Researcher: The target is a metallo-beta-lactamase domain-containing protein: MEIRRFLNDNAAQSNCYVISYENDCYIVDPGEEKMTQVIDYIKDNSLNLLAILLTHGHWDHILGIPSVLEYKKVPIYISEGGYEFLFNPELSLLAWREGEFELSSDAQIITLKENDKLGKNGKVTEENVNNGLFNFEIIETPGHSRGDICYYDKANKVLISGDTMFAGTYGRVDLPTSDPIQMGKSLKKLLALDEDVKVYPGHSFDTTIGVEKRYY

The starting minibinder has 66 residues: MRLVVAVAQTEDDPDAYPVEVPLESVLILEVLDQLDDDLVTARVRYTDPDGVEYEGYAIVRVGPDQ

Structure prediction before any mutation:
Amino acid sequence: MEIRRFLNDNAAQSNCYVISYENDCYIVDPGEEKMTQVIDYIKDNSLNLLAILLTHGHWDHILGIPSVLEYKKVPIYISEGGYEFLFNPELSLLAWREGEFELSSDAQIITLKENDKLGKNGKVTEENVNNGLFNFEIIETPGHSRGDICYYDKANKVLISGDTMFAGTYGRVDLPTSDPIQMGKSLKKLLALDEDVKVYPGHSFDTTIGVEKRYY
Amino acid sequence: MRLVVAVAQTEDDPDAYPVEVPLESVLILEVLDQLDDDLVTARVRYTDPDGVEYEGYAIVRVGPDQ
């Protein structure tokens, strides 16, 4: 398993991740209008793009979806609570910015909820349980927005935390759909994970649960 | 010890990051939720080194009195 960080070329300086396992990959939070650097990396490494994974529906994490889909038609995963953000600029906060964002009517959007598991072939079921292969478990972490989720791989000790947990801080909770009470509960839930779990946040640099526990 | 306070730098910037501040510069205005015996979610006032006051939300360890 390899995780490559790309800084999205946007005012918020959000992170995009390419998560690869053998020759397969995901794009997490494609947040720049033209995803050229990420697509070039995928091509140069002969990676097979499986899907787009979204931590939440804010503009700086979704803006590049059309550019990725122009390269390859793949499913888009987002939480049940984040789904409507893809179609409502007041929720994504795109209403306050120049530019346009629109998904084509044939975009394949698949919703995720707490304890869903996601693997190479989509959501994991009893028929396709994969011993020792990469699988994300979904953790709902509302607070920054109502639709925030984390992608957790317990076997590889990886947490994709979006805008819930950052290195030394956490996501702001004063935006539309934010809830500081839910953020506190969500952060407490993440702090209960193993201390050696590596955290890849939606902004800034990676950390660990063990490091972050020192602030709480 | 430092406290992380989620305070936007401007009201118009939805992408502003939280500010890390000294714990002594933070006043708890209202406890909103009890997360465990000594950890709360609170509305707080932060005073920066220039004396400017900000209000925001923080997760604060109130700790047992020693």
């Amino acid at each position: 398993m390899e995780i490559r960080r790309f800084l999205n070329d946007n005012a918020a300086q959000s992170n995009c991740y390419v998560i690869s396992y053998e020759n397969d990959c995901y794009i997490v939070d494609p947040g720049e209008e033209k995803m050229t650097q990420v697509i070039d990396y995928i091509k140069d490494n002969s990676l097979n793009l499986l899907a787009i994974l979204l931590t939440h529906g804010h503009w700086d994490h979704i803006l590049g979806i059309p550019s990725v889909l122009e390269y390859k038609k793949v499913p888009i995963y987002i939480s049940e609570g984040g789904y409507e953000f893809l179609f409502n600029p007041e929720l994504s906060l795109l209403a306050w910015r120049e530019g346009e964002f629109e998904l084509s009517s044939d975009a394949q959007i698949i919703t995720l909820k707490e304890n869903d598991k996601l693997g190479k072939n989509g959501k994991v079921t009893e028929e396709n349980v994969n011993n020792g292969l990469f699988n994300f478990e979904i953790i709902e972490t509302p607070g920054h927005s109502r639709g925030d989720i984390c992608y957790y791989d317990k076997a590889n000790k990886v947490l994709i935390s979006g805008d819930t947990m950052f290195a030394g801080t956490y996501g702001r909770v004063d935006l539309p759909t934010s809830d500081p009470i839910q953020m506190g509960k969500s952060l407490k839930k993440l702090l209960a994970l193993d201390e050696d779990v590596k955290v890849y946040p939606g902004h800034s640099f990676d950390t660990t649960i063990g490091v972050e526990k020192r602030y709480y | 010890m430092r406290l992380v306070v989620a305070v936007a730098q401007t009201e118009d910037d939805p992408d502003a990051y939280p500010v890390e501040v000294p714990l002594e510069s933070v006043l708890i205005l209202e406890v909103l939720d009890q997360l465990d015996d000594d950890l709360v979610t609170a509305r707080v006032r932060y005073t920066d080194p220039d004396g400017v006051e900000y209000e925001g939300y923080a997760i604060v360890r109130v700790g047992p009195d020693q």

Where do they meet?

Modeller: The binder's strands lie against target Y170, Y216 and the helix around I181, while a binder loop reaches target R172 and R97. All structures and binding effects here come from computation rather than measurement.

Researcher: One variant combines V5→P, Y17→R and R61→V. V5 grazes target Y170, Y17 contacts target F166 and H203, and R61 hydrogen-bonds to target Y216. True or false: it binds less well than the start.

Modeller: False; predicted binding improves, making this the reference, the design we build on and compare against. V61 rests against target Y216, while P5 and R17 lack steady contacts. That leaves the gain unexplained.

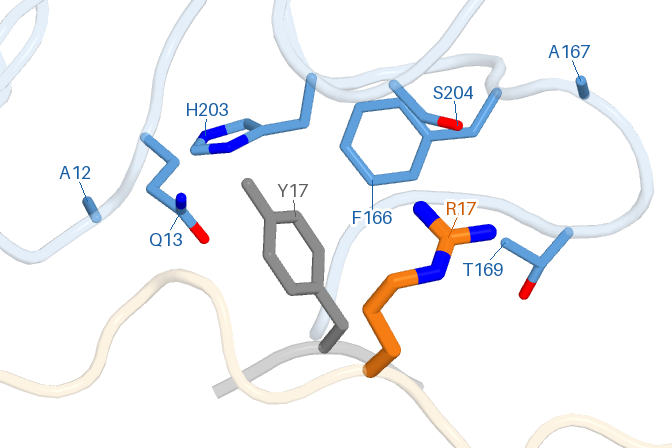
Y17→R near target F166 and H203, with the old side chain gray, the new one orange and target residues blue. Each close-up shows one of several predicted models, with close polar atoms joined by dashes; a bond that most other predictions lack is treated as absent in the text.

Researcher: Binder A6 has no lasting contact, Q9 lies against target R172, and D36 brushes target K188. How would you describe the impact of A6→I, Q9→I and D36→E?

Modeller: Negative, the prediction says. E36 forms a salt bridge with target K188, but neither isoleucine engages the target. Losing Q9's contact may contribute.

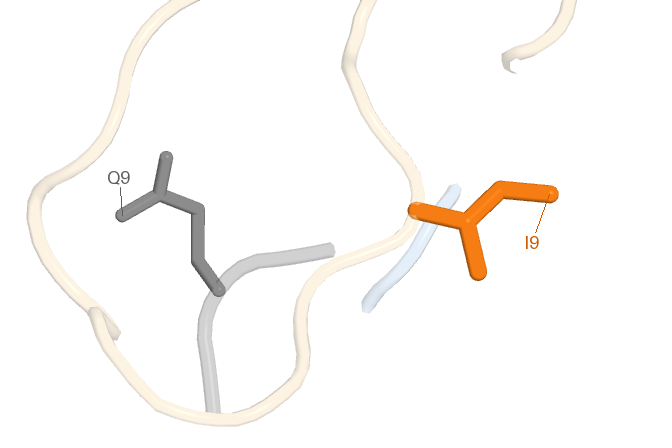
Q9→I, with the old binder overlaid on the new pose.

Researcher: Binder T10 has no steady partner, D15 meets target A12, and L35 contacts target G184, K185 and K188. Estimate whether T10→F, D15→A and L35→K together improve, impair or maintain binding.

Modeller: They are expected to impair it. F10 finds no partner, A15 only skims target R97, and K35 sits near target K185. Exchanging hydrophobic packing for like-charge repulsion is a plausible cause, though not isolated.

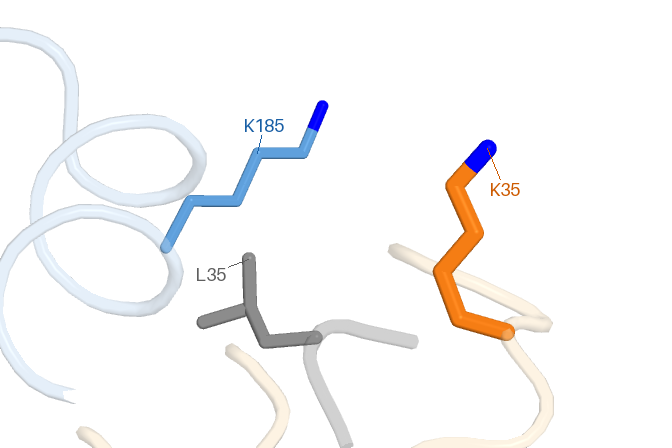
L35→K beside target K185.

Researcher: Binder L32 leans on target I181. With L32→I, would the complex be more or less stable?

Modeller: About equally stable, as modelled, so the reference stays. I32 also meets target I181, suggesting either hydrophobic shape serves.

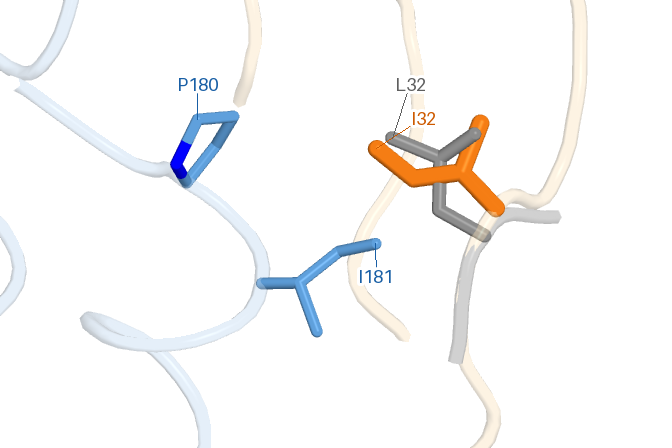
L32→I with target P180 and I181.

Researcher: T10→R alone changes that unengaged binder loop position. True or false: the variant binds less well than the reference.

Modeller: True, predicted binding weakens. R10 gains a backbone hydrogen bond with target R172, which doesn't explain the loss. Added positive charge near that arginine might be unfavorable.

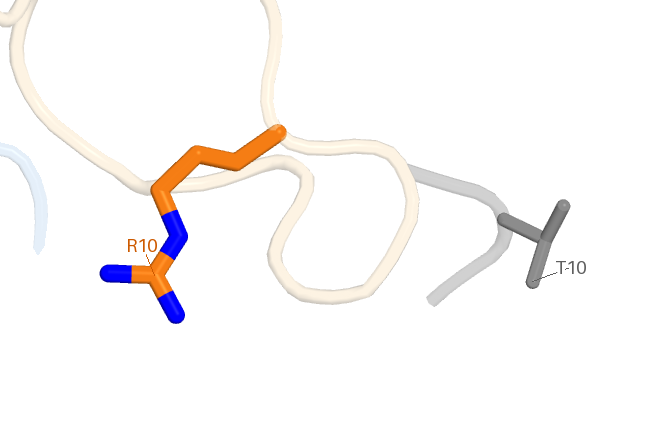
T10→R, with the old binder overlaid on the new pose.

Researcher: How would you describe the impact of D15→T, where the binder's loop touches target A12?

Modeller: Positive in the prediction, and this becomes the reference. The binder shifts, with T15 against target L93 and R97, and binder D13 and P14 against target W96. Uncharged threonine, with its methyl group, probably suits this partly hydrophobic patch.

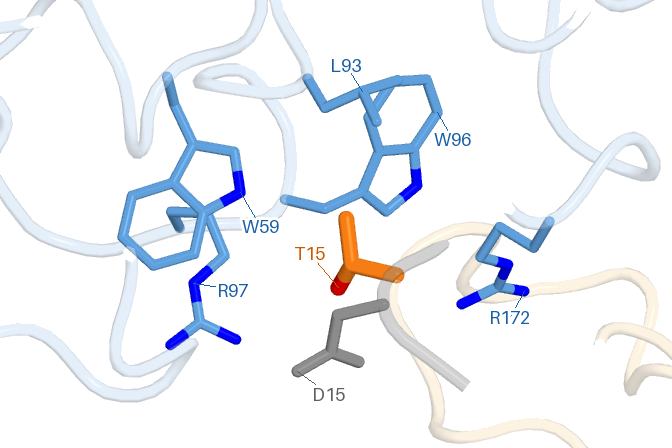
D15→T among target W59, L93, W96 and R97.

Researcher: Neither binder E11 nor Q34 holds a target contact. Would you estimate that E11→Y with Q34→E improves, impairs or maintains binding?

Modeller: It maintains computed binding, and the reference stands. Y11 reaches target R172 and D174, while E34 stays unengaged. Binder D13 loses target W96, perhaps offsetting the new packing.

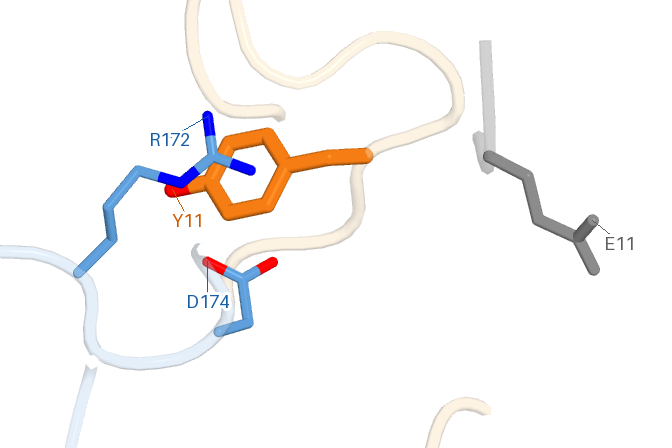
E11→Y with target R172 and D174.

Researcher: Binder P5 now lies against target Y170 and R172, Q9 grazes target D174, and V61 meets target Y216. Would P5→V, Q9→G and V61→R make the complex more or less stable?

Modeller: Far less stable, by prediction. The pose shifts, V5 and G9 lack steady contacts, and R61 hydrogen-bonds to target Y216's backbone. Removing proline and adding glycine may loosen the binder's backbone, but their effects aren't separated.

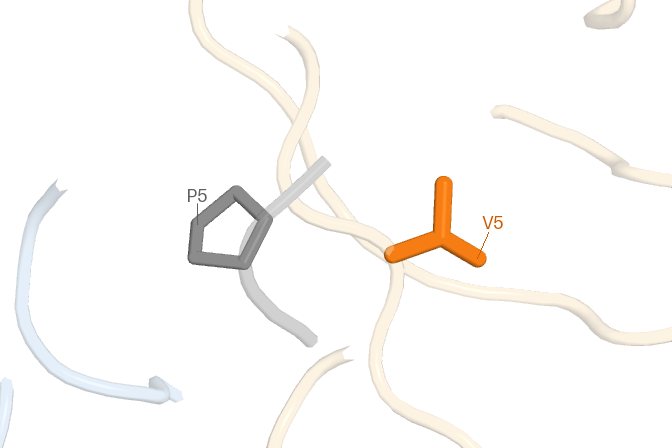
P5→V, with the old binder overlaid on the new pose.

Researcher: R2→M replaces a binder loop residue with no settled contact. True or false: binding falls below the reference.

Modeller: False; it is predicted to bind better and becomes the reference. M2 nestles against target T169, Y170, Y215 and Y216, and binder L3 gains a backbone-to-backbone hydrogen bond with target G168. Flexible, nonpolar methionine probably adapts well to those aromatic rings.

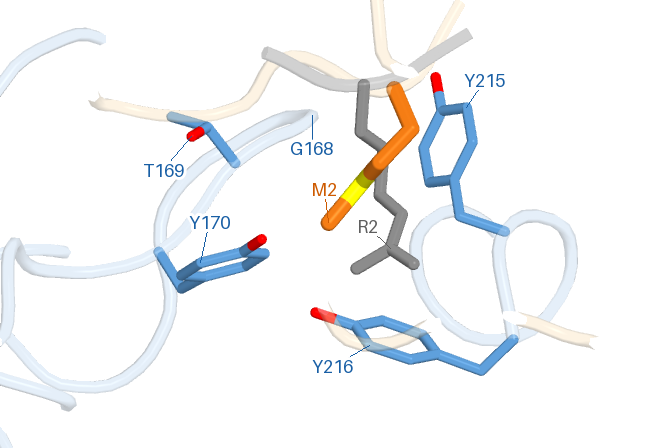
R2→M among target T169, Y170, Y215 and Y216.

Researcher: Binder M2 occupies that tyrosine cluster, P14 contacts target W96 and R172, and A42 has no steady partner. What impact do M2→R, P14→D and A42→F have?

Modeller: Strongly negative, in the prediction. No reliable bound arrangement emerges, so new contacts can't be described. Lost methionine and proline packing could matter, as could added bulk in the strand.

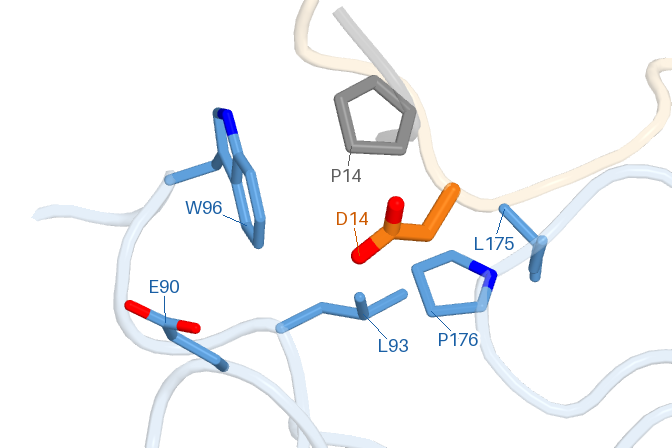
P14→D, overlaid on the earlier pose, near target L93 and W96.

Researcher: Binder D36 only brushes target K188, and V61 rests on target Y216. Estimate whether D36→W with V61→R improves, impairs or maintains binding.

Modeller: It improves predicted binding, and both replacements enter the reference. W36 lies against target K188, and R61 hydrogen-bonds to target Y216's backbone. Tryptophan's broad ring may suit lysine's long hydrocarbon stem, though either replacement could supply the gain.

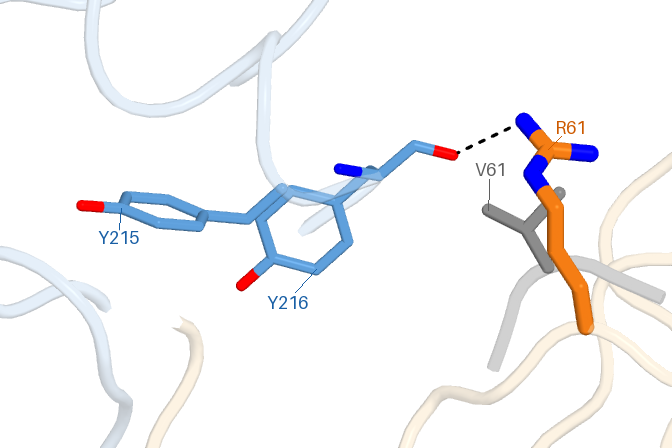
V61→R with target Y215 and Y216.

Researcher: Binder I59 sits on a strand against target L187 and Y216. With I59→K, would the complex be more or less stable?

Modeller: Much less stable, as computed, with no trustworthy pose. Lysine probably forces a charge into a hydrophobic contact, where shedding its surrounding water is costly.

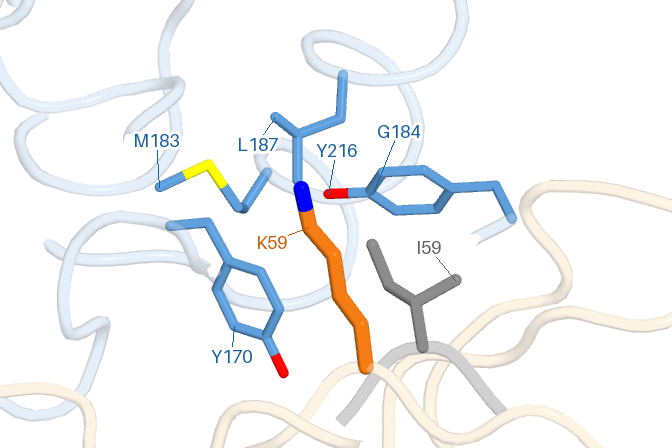
I59→K, overlaid on the earlier pose, near target Y170, L187 and Y216.

Researcher: M2→E changes the binder residue touching target Y170, Y215 and Y216. True or false: this variant no longer matches the reference.

Modeller: True, modelled binding is far weaker. E2 holds no steady contact, and binder L3 loses its bond to target G168. A carboxylate presumably prefers water to those rings.

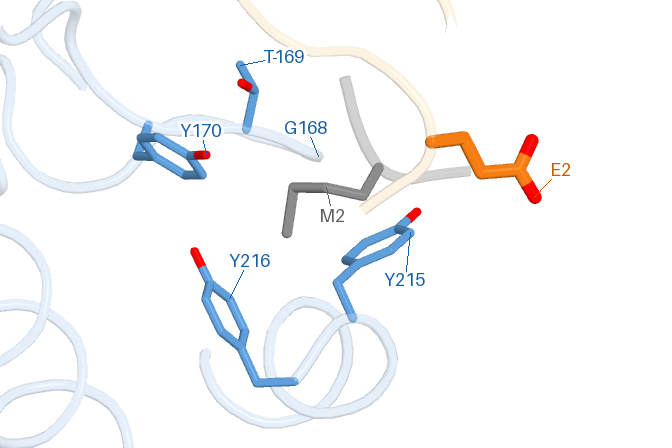
M2→E with target G168, Y170, Y215 and Y216.

Researcher: Binder M2 meets the same tyrosines, V7 skims target R172 and D174, and Y54 has no lasting contact. How would you describe the impact of M2→R, V7→P and Y54→R?

Modeller: Very negative for predicted binding. R2 still reaches the tyrosines and hydrogen-bonds to target Y216, P7 meets target D174, and R54 stays unengaged. Binder Y57 loses its contacts with target Y170 and V173, so disturbed strands may contribute, but no single replacement can be blamed.

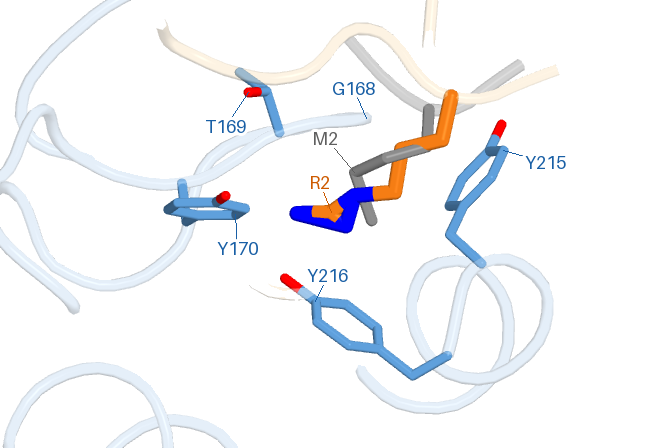
M2→R with target Y170, Y215 and Y216.

Researcher: Beside M2 and its tyrosine contacts, binder L3 makes backbone hydrogen bonds with target G168 and T169. Does M2→F with L3→T improve, impair or maintain binding?

Modeller: It is expected to impair it. F2 keeps only target Y215, and T3 retains the bond to target T169 but not G168. A rigid ring may fit less well than methionine, though threonine could also be responsible.

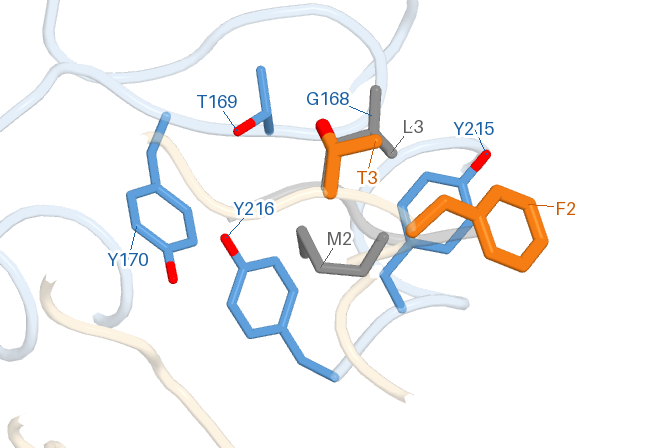
M2→F and L3→T with target G168, T169 and Y215.

Researcher: Binder Y57 lies against target V173 and P180, with a backbone hydrogen bond to target Y170. Would Y57→F leave the complex more or less stable?

Modeller: About equally stable in the prediction, so the reference keeps tyrosine. F57 preserves those contacts, suggesting the hydroxyl is dispensable.

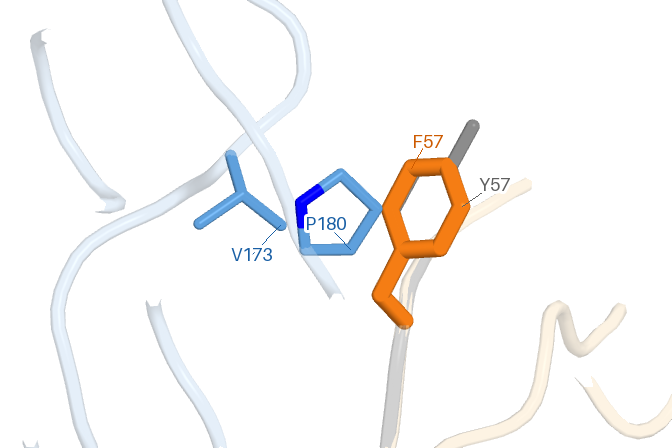
Y57→F with target V173 and P180.

Researcher: Which design ranks highest overall?

Modeller: The one carrying R2→M, V5→P, D15→T, Y17→R and D36→W, predicted to bind far better than the start: MMLVPAVAQTEDDPTARPVEVPLESVLILEVLDQLWDDLVTARVRYTDPDGVEYEGYAIVRVGPDQ

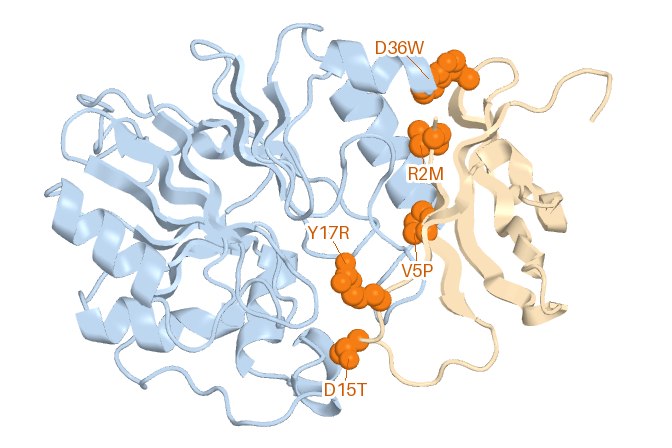
The whole complex, with the target pale blue, the binder pale orange and side chains differing from the start as orange spheres.

Researcher: What does this target want from a binder?

Modeller: The predictions favor flexible, nonpolar M2 against the target's tyrosines, hydrophobic I59 against target L187 and Y216, and small, uncharged T15 beside target L93 and R97. Single replacements support each. Binder P5, W36 and R61 also make contacts, but their support comes only from combined replacements.

Along the target helix, the favored design keeps binder L35, with leucine or isoleucine tolerated at 32 and tyrosine or phenylalanine at 57. It also holds backbone hydrogen bonds with target G168, Y170 and R172. The predictions argue against charge at binder positions 2 and 59, arginine at 10 and, less certainly, lysine at 35 facing target K185.